# Reshaping a nanobody against a YqcC family protein

We start with a 115-residue nanobody that has no reliably predicted position on its target, a YqcC family protein from Methylobacter.

Target: MVCDKRQRIAELLFDVEVQLRRLNYWQVTVPSIEALSSGLPFSCDTLTFPQWLQFIFLPKMHNLIECSAPLPTACAITPYAKEYFKRTDAGVQTLLAHLNEIDTLLTDL

Starting design: EVQLVESGGGLVQAGESLRLSCAASGSIFSSFIMGWYRQPPGKQREGVAAILYTGLTSYAESVKGRFAISKANAKNTVYLQMNSLRPEDTAVYYCKVDDGNLSYWGQGTQVTVSS

Modelled complex:
Amino acid sequence: MVCDKRQRIAELLFDVEVQLRRLNYWQVTVPSIEALSSGLPFSCDTLTFPQWLQFIFLPKMHNLIECSAPLPTACAITPYAKEYFKRTDAGVQTLLAHLNEIDTLLTDL
Amino acid sequence: EVQLVESGGGLVQAGESLRLSCAASGSIFSSFIMGWYRQPPGKQREGVAAILYTGLTSYAESVKGRFAISKANAKNTVYLQMNSLRPEDTAVYYCKVDDGNLSYWGQGTQVTVSS
Repeated sequence: MVCDKRQRIAELLFDVEVQLRRLNYWQVTVPSIEALSSGLPFSCDTLTFPQWLQFIFLPKMHNLIECSAPLPTACAITPYAKEYFKRTDAGVQTLLAHLNEIDTLLTDL
Repeated sequence: EVQLVESGGGLVQAGESLRLSCAASGSIFSSFIMGWYRQPPGKQREGVAAILYTGLTSYAESVKGRFAISKANAKNTVYLQMNSLRPEDTAVYYCKVDDGNLSYWGQGTQVTVSS
């Protein structure tokens, strides 16, 4: 069960990256050190949600999985993502589904 | 339980170089983001440089081209190479390590650049 969950989450992290690239959210420019240092949830004061996914969440999760470190529980990514994308009708449903499955797996830990 | 130990600070003349090191001790699984911050006399602490798990780096505009951050993954150690130092670089320099779960701060090392 635990090994399956970690591997499934790793697959979903790559799928999230694919969706960010497909939706043209994946950027080459790294945000400022100040933007990367936000203390607020989802870095909501300094990063867009796609930037938070690309530069904070995905690297953090890959790192924790690679090092067999404890994964976070109760991330609640899906509600935030739905609010962020509420006026973006097309193209994000697959991304949201991936994020929801990640949330579900992390909550079951 | 995690301690960060900065070293390499000191007094130098403008135009000279220093290399700061920050080594993490204790139970850190890995280093997600490592970075350097500084607090100039009478001012608020400001970000200087960061290096992400992926190796990507970010710098404050005031140090781009002069400072370089690097890390030694096997040692959980981050370095800051500071070249072409200026009096305005005078500050206490702190390292910060985020291991994916918690953030840790060092005690700081003084860098003083005289004209």

Every structure and binding outcome here is computed, not measured. Residues are numbered sequentially along each chain, not by an antibody scheme, and swaps are always in the binder.

## S31I+F32Y

Is the nanobody predicted to bind worse after S31I+F32Y, both in CDR1?

Result: Yes, it is predicted to bind worse. Neither version settles into a dependable pose, so contacts cannot tell us why. We keep the starting design.

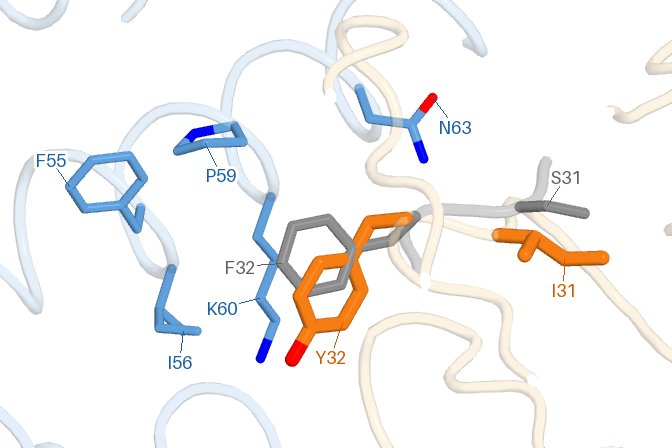
S31I and F32Y near target Ile56, Pro59, Lys60 and Asn63, with old side chains gray, new ones orange and target residues blue. Throughout, dashed lines are the polar contacts of just the one model drawn; the text goes by what most predictions agree on, which may be fewer bonds.

## I33L+K96Y

Which way does I33L+K96Y shift predicted affinity?

Result: Sharply upward, and we carry both swaps forward. A defined pose appears, with Leu33 in CDR1 against target Leu36, and Tyr96 in CDR3 against target Ile33 and Ser37. An aromatic ring plausibly suits this partly hydrophobic helix better than a charged lysine, though either swap could be responsible.

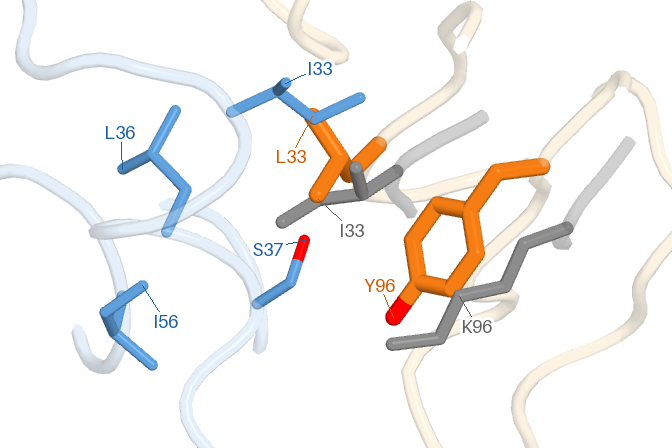
I33L and K96Y beside target Ile33, Leu36 and Ser37.

## S31F+S58R

Can S31F+S58R out-bind the best design so far in the model?

Result: No, it falls far short and loses its defined pose. Ser31 has no lasting contact to give up, but Ser58 in CDR2 hydrogen-bonds to the backbone of target Val30 and Pro31. Arginine is probably too long for that close approach.

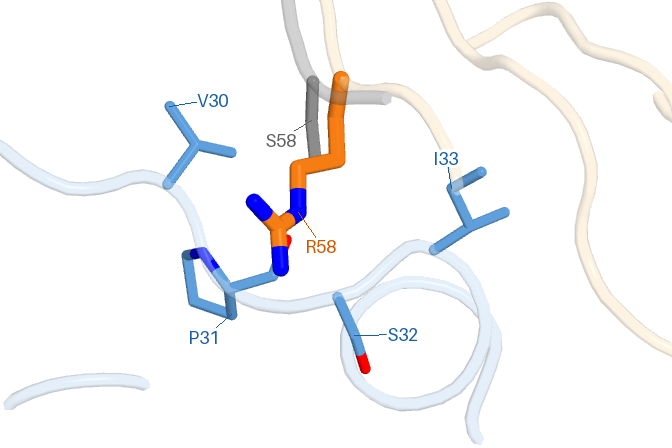
S58R beside target Val30, Pro31 and Ser32.

## L56G+Y96K

Would you expect L56G+Y96K to make a weaker binder?

Result: Yes, the prediction is much weaker, with no trustworthy pose. The mutant removes both the CDR2 leucine resting on target Val30 and the tyrosine against target Ile33 and Ser37. Lost packing is a likely cause.

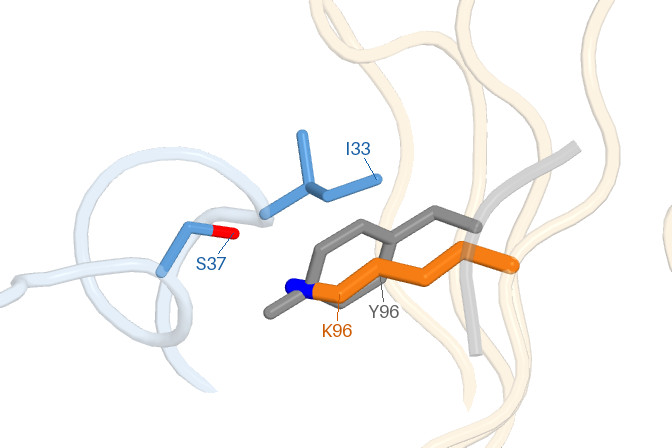
Y96K beside target Ile33 and Ser37.

## S30Q+S31T+L56G

Could S30Q+S31T+L56G weaken the modelled interaction?

Result: Unlikely; it should stay similar, and the best design so far stands. In CDR1, position 30 trades a backbone hydrogen bond to target Asn63 for packing against target Cys67, while position 31 still makes no steady contact. Gly56 only grazes target Val30, and binder Ser58 loses its bond there, but binder Leu52 now meets target Val30 and Phe55. Since L56G is tolerated here, Y96K becomes the likelier culprit in the previous mutant.

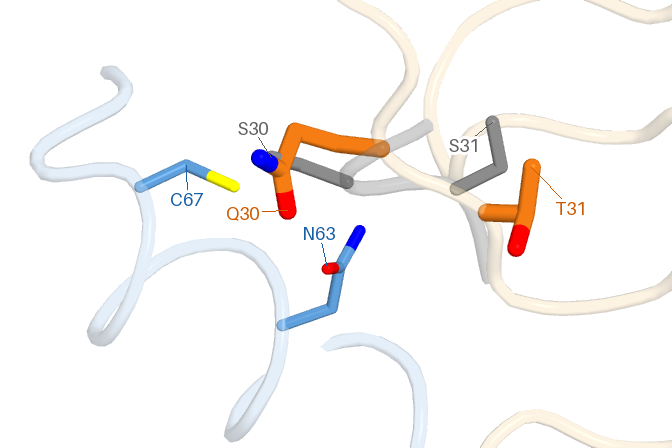
S30Q and S31T near target Asn63 and Cys67.

## S31I+Y53S+N101D

Compared with the best design so far, does S31I+Y53S+N101D improve predicted binding?

Result: Yes, predicted binding improves, and we keep all three swaps. Ile31 gains a backbone hydrogen bond to target Asn63. Ser53 in CDR2 still touches that asparagine but gives up the tyrosine's packing and hydrogen bond with target Glu66. Position 101 in CDR3 has no steady contact before or after. Binder Leu33 now reaches target Ile33, and binder Thr54 reaches target Pro59, suggesting that the loops settle more snugly.

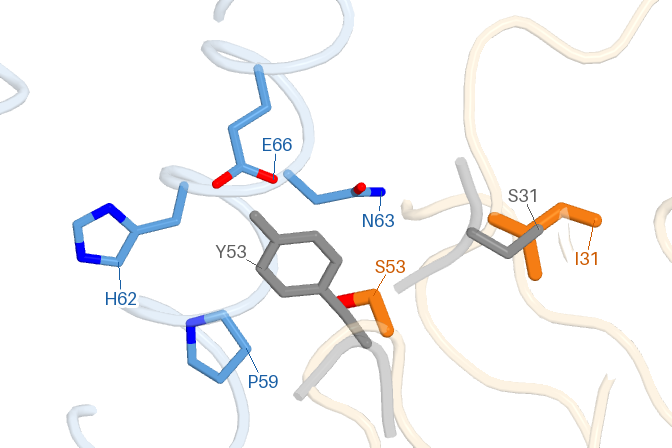
Y53S and S31I near target Pro59, Asn63 and Glu66.

## S30R+S53T+S58E

Is S30R+S53T+S58E a worse binder in the model than the best design so far?

Result: Yes, it is predicted to be far worse, and its placement becomes uncertain. All three serines have target partners: Ser30 has Asn63 and Cys67, Ser53 has Asn63, and Ser58 has Val30 and Pro31. Glutamate at 58 may be especially awkward, being longer and unable to donate a hydrogen bond as serine can.

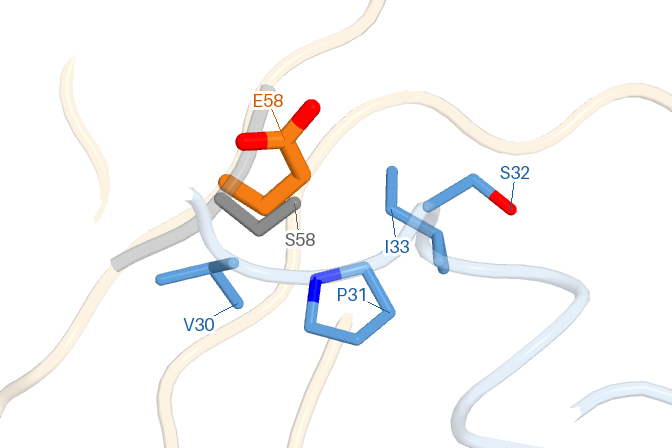
S58E beside target Val30, Pro31 and Ser32.

## F32Y+S53K

In which direction does F32Y+S53K move computed affinity?

Result: Downward; affinity is expected to drop. Phe32 lies against target Ile56, Pro59 and Lys60, whereas tyrosine keeps only the last. Lys53 adds a hydrogen bond to target Asn63 and a salt bridge to target Glu66, yet binder Ser30, Ile31 and Leu33 each lose a contact. The new polar bonds apparently cannot repay the disturbance to CDR1.

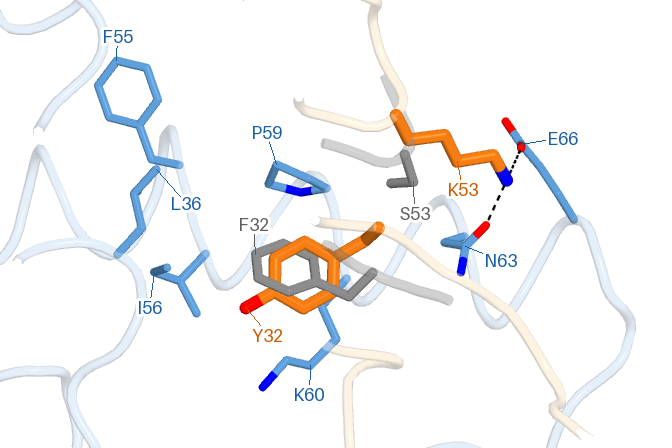
F32Y and S53K among target Ile56, Pro59, Lys60, Asn63 and Glu66.

## F29D+L56Y

Can F29D+L56Y beat the best design so far on predicted binding?

Result: No, it falls far short. Phe29 in CDR1 rests against target Ala69 and Pro70, while aspartate finds no stable partner. Tyr56 keeps the leucine's contact with target Val30 and adds target Phe55, so the lost nonpolar packing at 29 is the more apparent explanation.

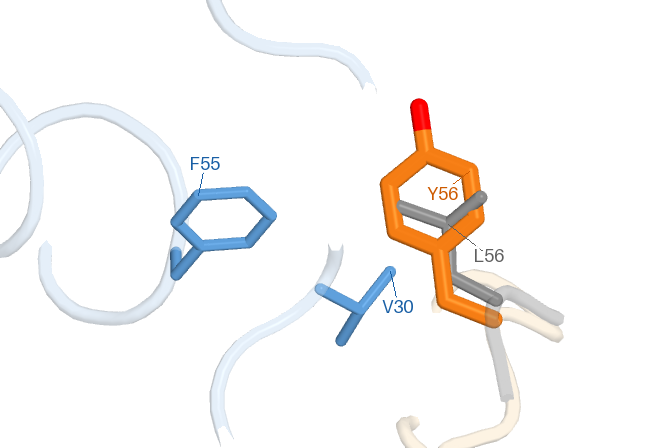
L56Y beside target Val30 and Phe55.

## I31H+T54E+S58H

Might I31H+T54E+S58H give a weaker predicted binder?

Result: Yes, a much weaker one in the model, with no settled pose. The swaps replace Ile31, bonded through its backbone to target Asn63; Thr54, against target Pro59; and Ser58, bonded to target Val30 and Pro31. Crowding at 58 is again plausible, though any of the three may contribute.

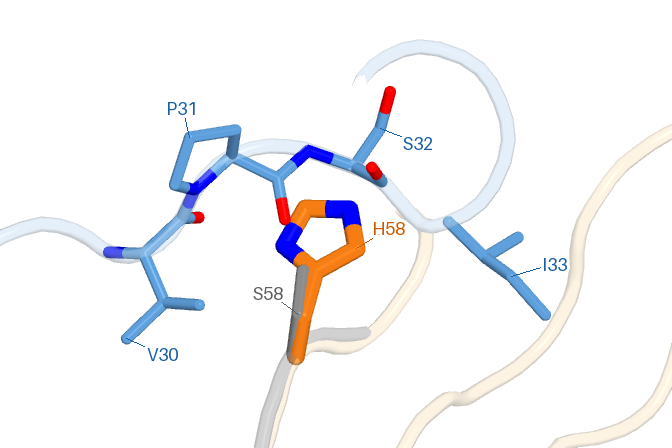
S58H laid onto the earlier design's pose, near target Val30, Pro31 and Ser32.

## L52A+S58Y

Could L52A+S58Y loosen the predicted hold on the target?

Result: Yes, it is expected to weaken greatly, and no clear pose remains. Leu52 in CDR2 only brushes target Val30, Leu36 and Phe55. Suspicion therefore falls more on putting a bulky ring where Ser58 bonds to the target backbone.

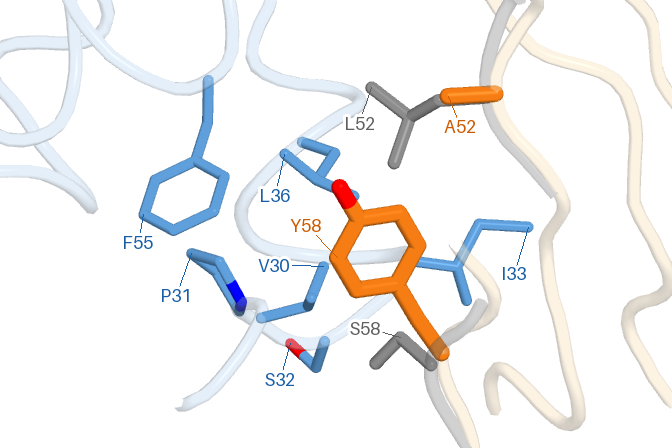
L52A and S58Y laid onto the earlier design's pose, near target Val30, Pro31, Leu36 and Phe55.

## T54N+S58T

Does T54N+S58T improve modelled binding over the best design so far?

Result: Yes, modelled binding improves, and both swaps stay. Asn54 keeps the contact with target Pro59. Thr58 still touches target Val30 and bonds to the backbone of target Pro31, trading the other hydrogen bond for packing against target Ser32. Binder Leu56 gains target Phe55, although binder Ser30 loses its bond to target Asn63 and binder Leu33 leaves target Ile33. Threonine may fit because it keeps the hydroxyl and adds only a methyl group.

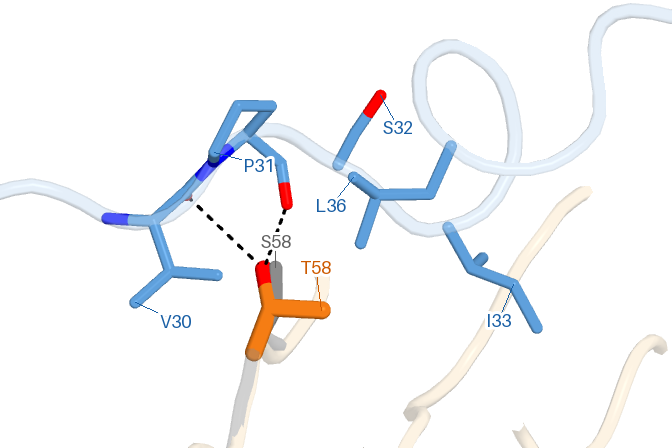
S58T beside target Val30, Pro31 and Ser32.

## L52V+Y96F

Is predicted binding worse after L52V+Y96F?

Result: Yes, it is predicted to be worse than the best design so far. Position 52 goes from skimming target Leu36 and Phe55 to touching target Pro59. Position 96 shifts from target Ser37 to target Ile33, and binder Thr58 loses target Ser32. The tyrosine hydroxyl may help position the ring, but this pair cannot establish that.

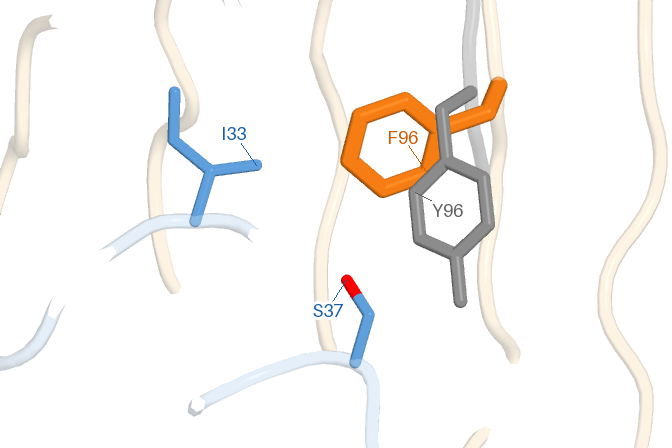
Y96F beside target Ile33 and Ser37.

## F32Q+S53Q

Where does F32Q+S53Q take predicted affinity?

Result: Steeply downward. Gln32 loses target Pro59 and only grazes target Ile56 and Lys60, while Gln53 loses the serine's contact with target Asn63. Binder Leu33 regains target Ile33, but binder Ser30, Ile31 and Gly100 all lose contacts. A flexible polar chain seems a poor substitute for the phenyl ring on this helix.

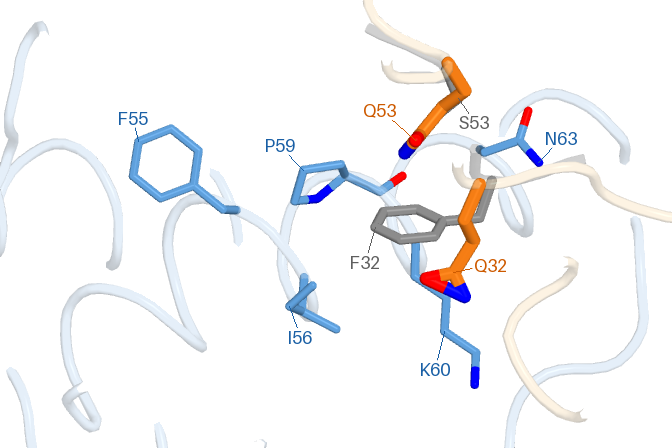
F32Q and S53Q near target Ile56, Pro59, Lys60 and Asn63.

## S30N+N54A+L56I

Can we expect S30N+N54A+L56I to out-bind the best design so far?

Result: No, it is predicted to fall far short. Position 30 moves from target Cys67 to target Leu64, and Ala54 lets go of target Pro59. Ile56 keeps target Val30 but loses target Phe55, and binder Thr58 slips off target Ser32. Several small packing losses across CDR2 may add up.

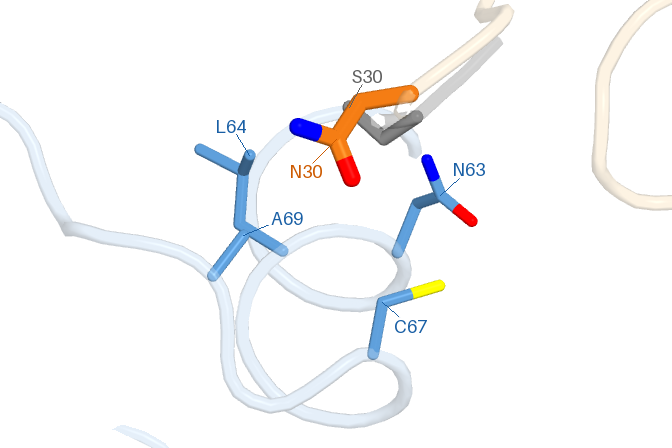
S30N near target Asn63, Leu64 and Cys67.

## S53H+T58Q

Would S53H+T58Q make the nanobody a weaker binder in the model?

Result: Yes, the prediction is far weaker. His53 touches target Pro59 as well as Asn63. Gln58 lies along target Val30, Pro31 and Ser32, with its hydrogen bond moved from the backbone of target Pro31 to that of target Ile33. Binder Leu33 gains target Ile33, while binder Leu56 loses target Phe55. These contacts do not explain so large a drop.

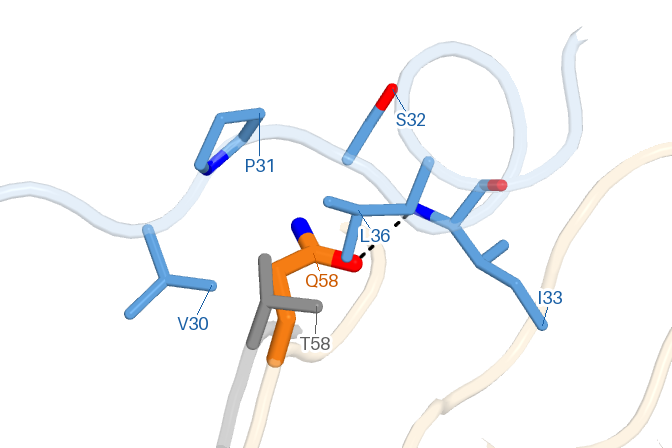
T58Q beside target Val30, Pro31, Ser32 and Ile33.

## What the target asks of a binder

The best design overall carries S31I+I33L+Y53S+T54N+S58T+K96Y+N101D. It has a confidently modelled interface and is predicted to bind far better than the start.

Final design: EVQLVESGGGLVQAGESLRLSCAASGSIFSIFLMGWYRQPPGKQREGVAAILSNGLTTYAESVKGRFAISKANAKNTVYLQMNSLRPEDTAVYYCYVDDGDLSYWGQGTQVTVSS

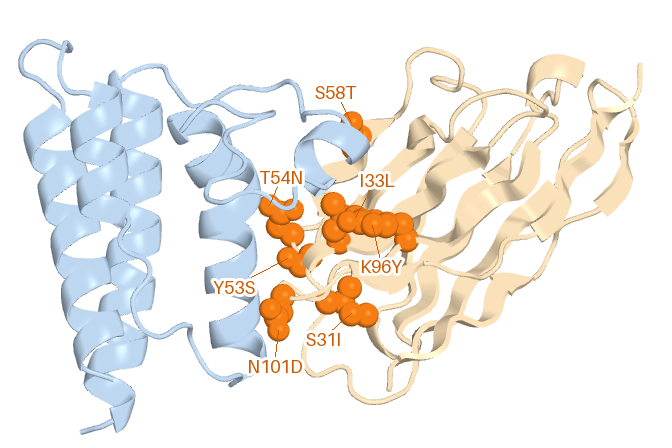
The final complex, with the target pale blue, the binder pale orange and side chains that differ from the start as orange spheres.

Because swaps always come in groups, preferences at single positions remain inferences. Around the target helix holding Ile33 to Ser37, the predictions favor hydrophobic and aromatic packing from binder Leu33 and Tyr96. The framework joins in: binder Tyr37 hydrogen-bonds to target Ser37, the backbone of binder Gly47 bonds to target Glu34, and binder Ala50 touches target Ile33.

Along target Phe55 to Cys67, they favor a plain phenyl ring at binder position 32, a small serine at 53 and a neutral polar residue at 54 that reaches target Pro59. Backbone bonds from binder Ile31 and Gly100 engage target Asn63 and Lys60. Binder Leu56 spans target Val30 and Phe55, though one mutant tolerates glycine there. Beside target Val30 to Ser32, binder position 58 does best with a small side chain bearing a hydroxyl.

The predictions argue against long or bulky side chains at binder position 58, added polarity at 32, lysine at 96 and aspartate in place of Phe29. They favor preserving the packing of the loops over adding a salt bridge at its expense.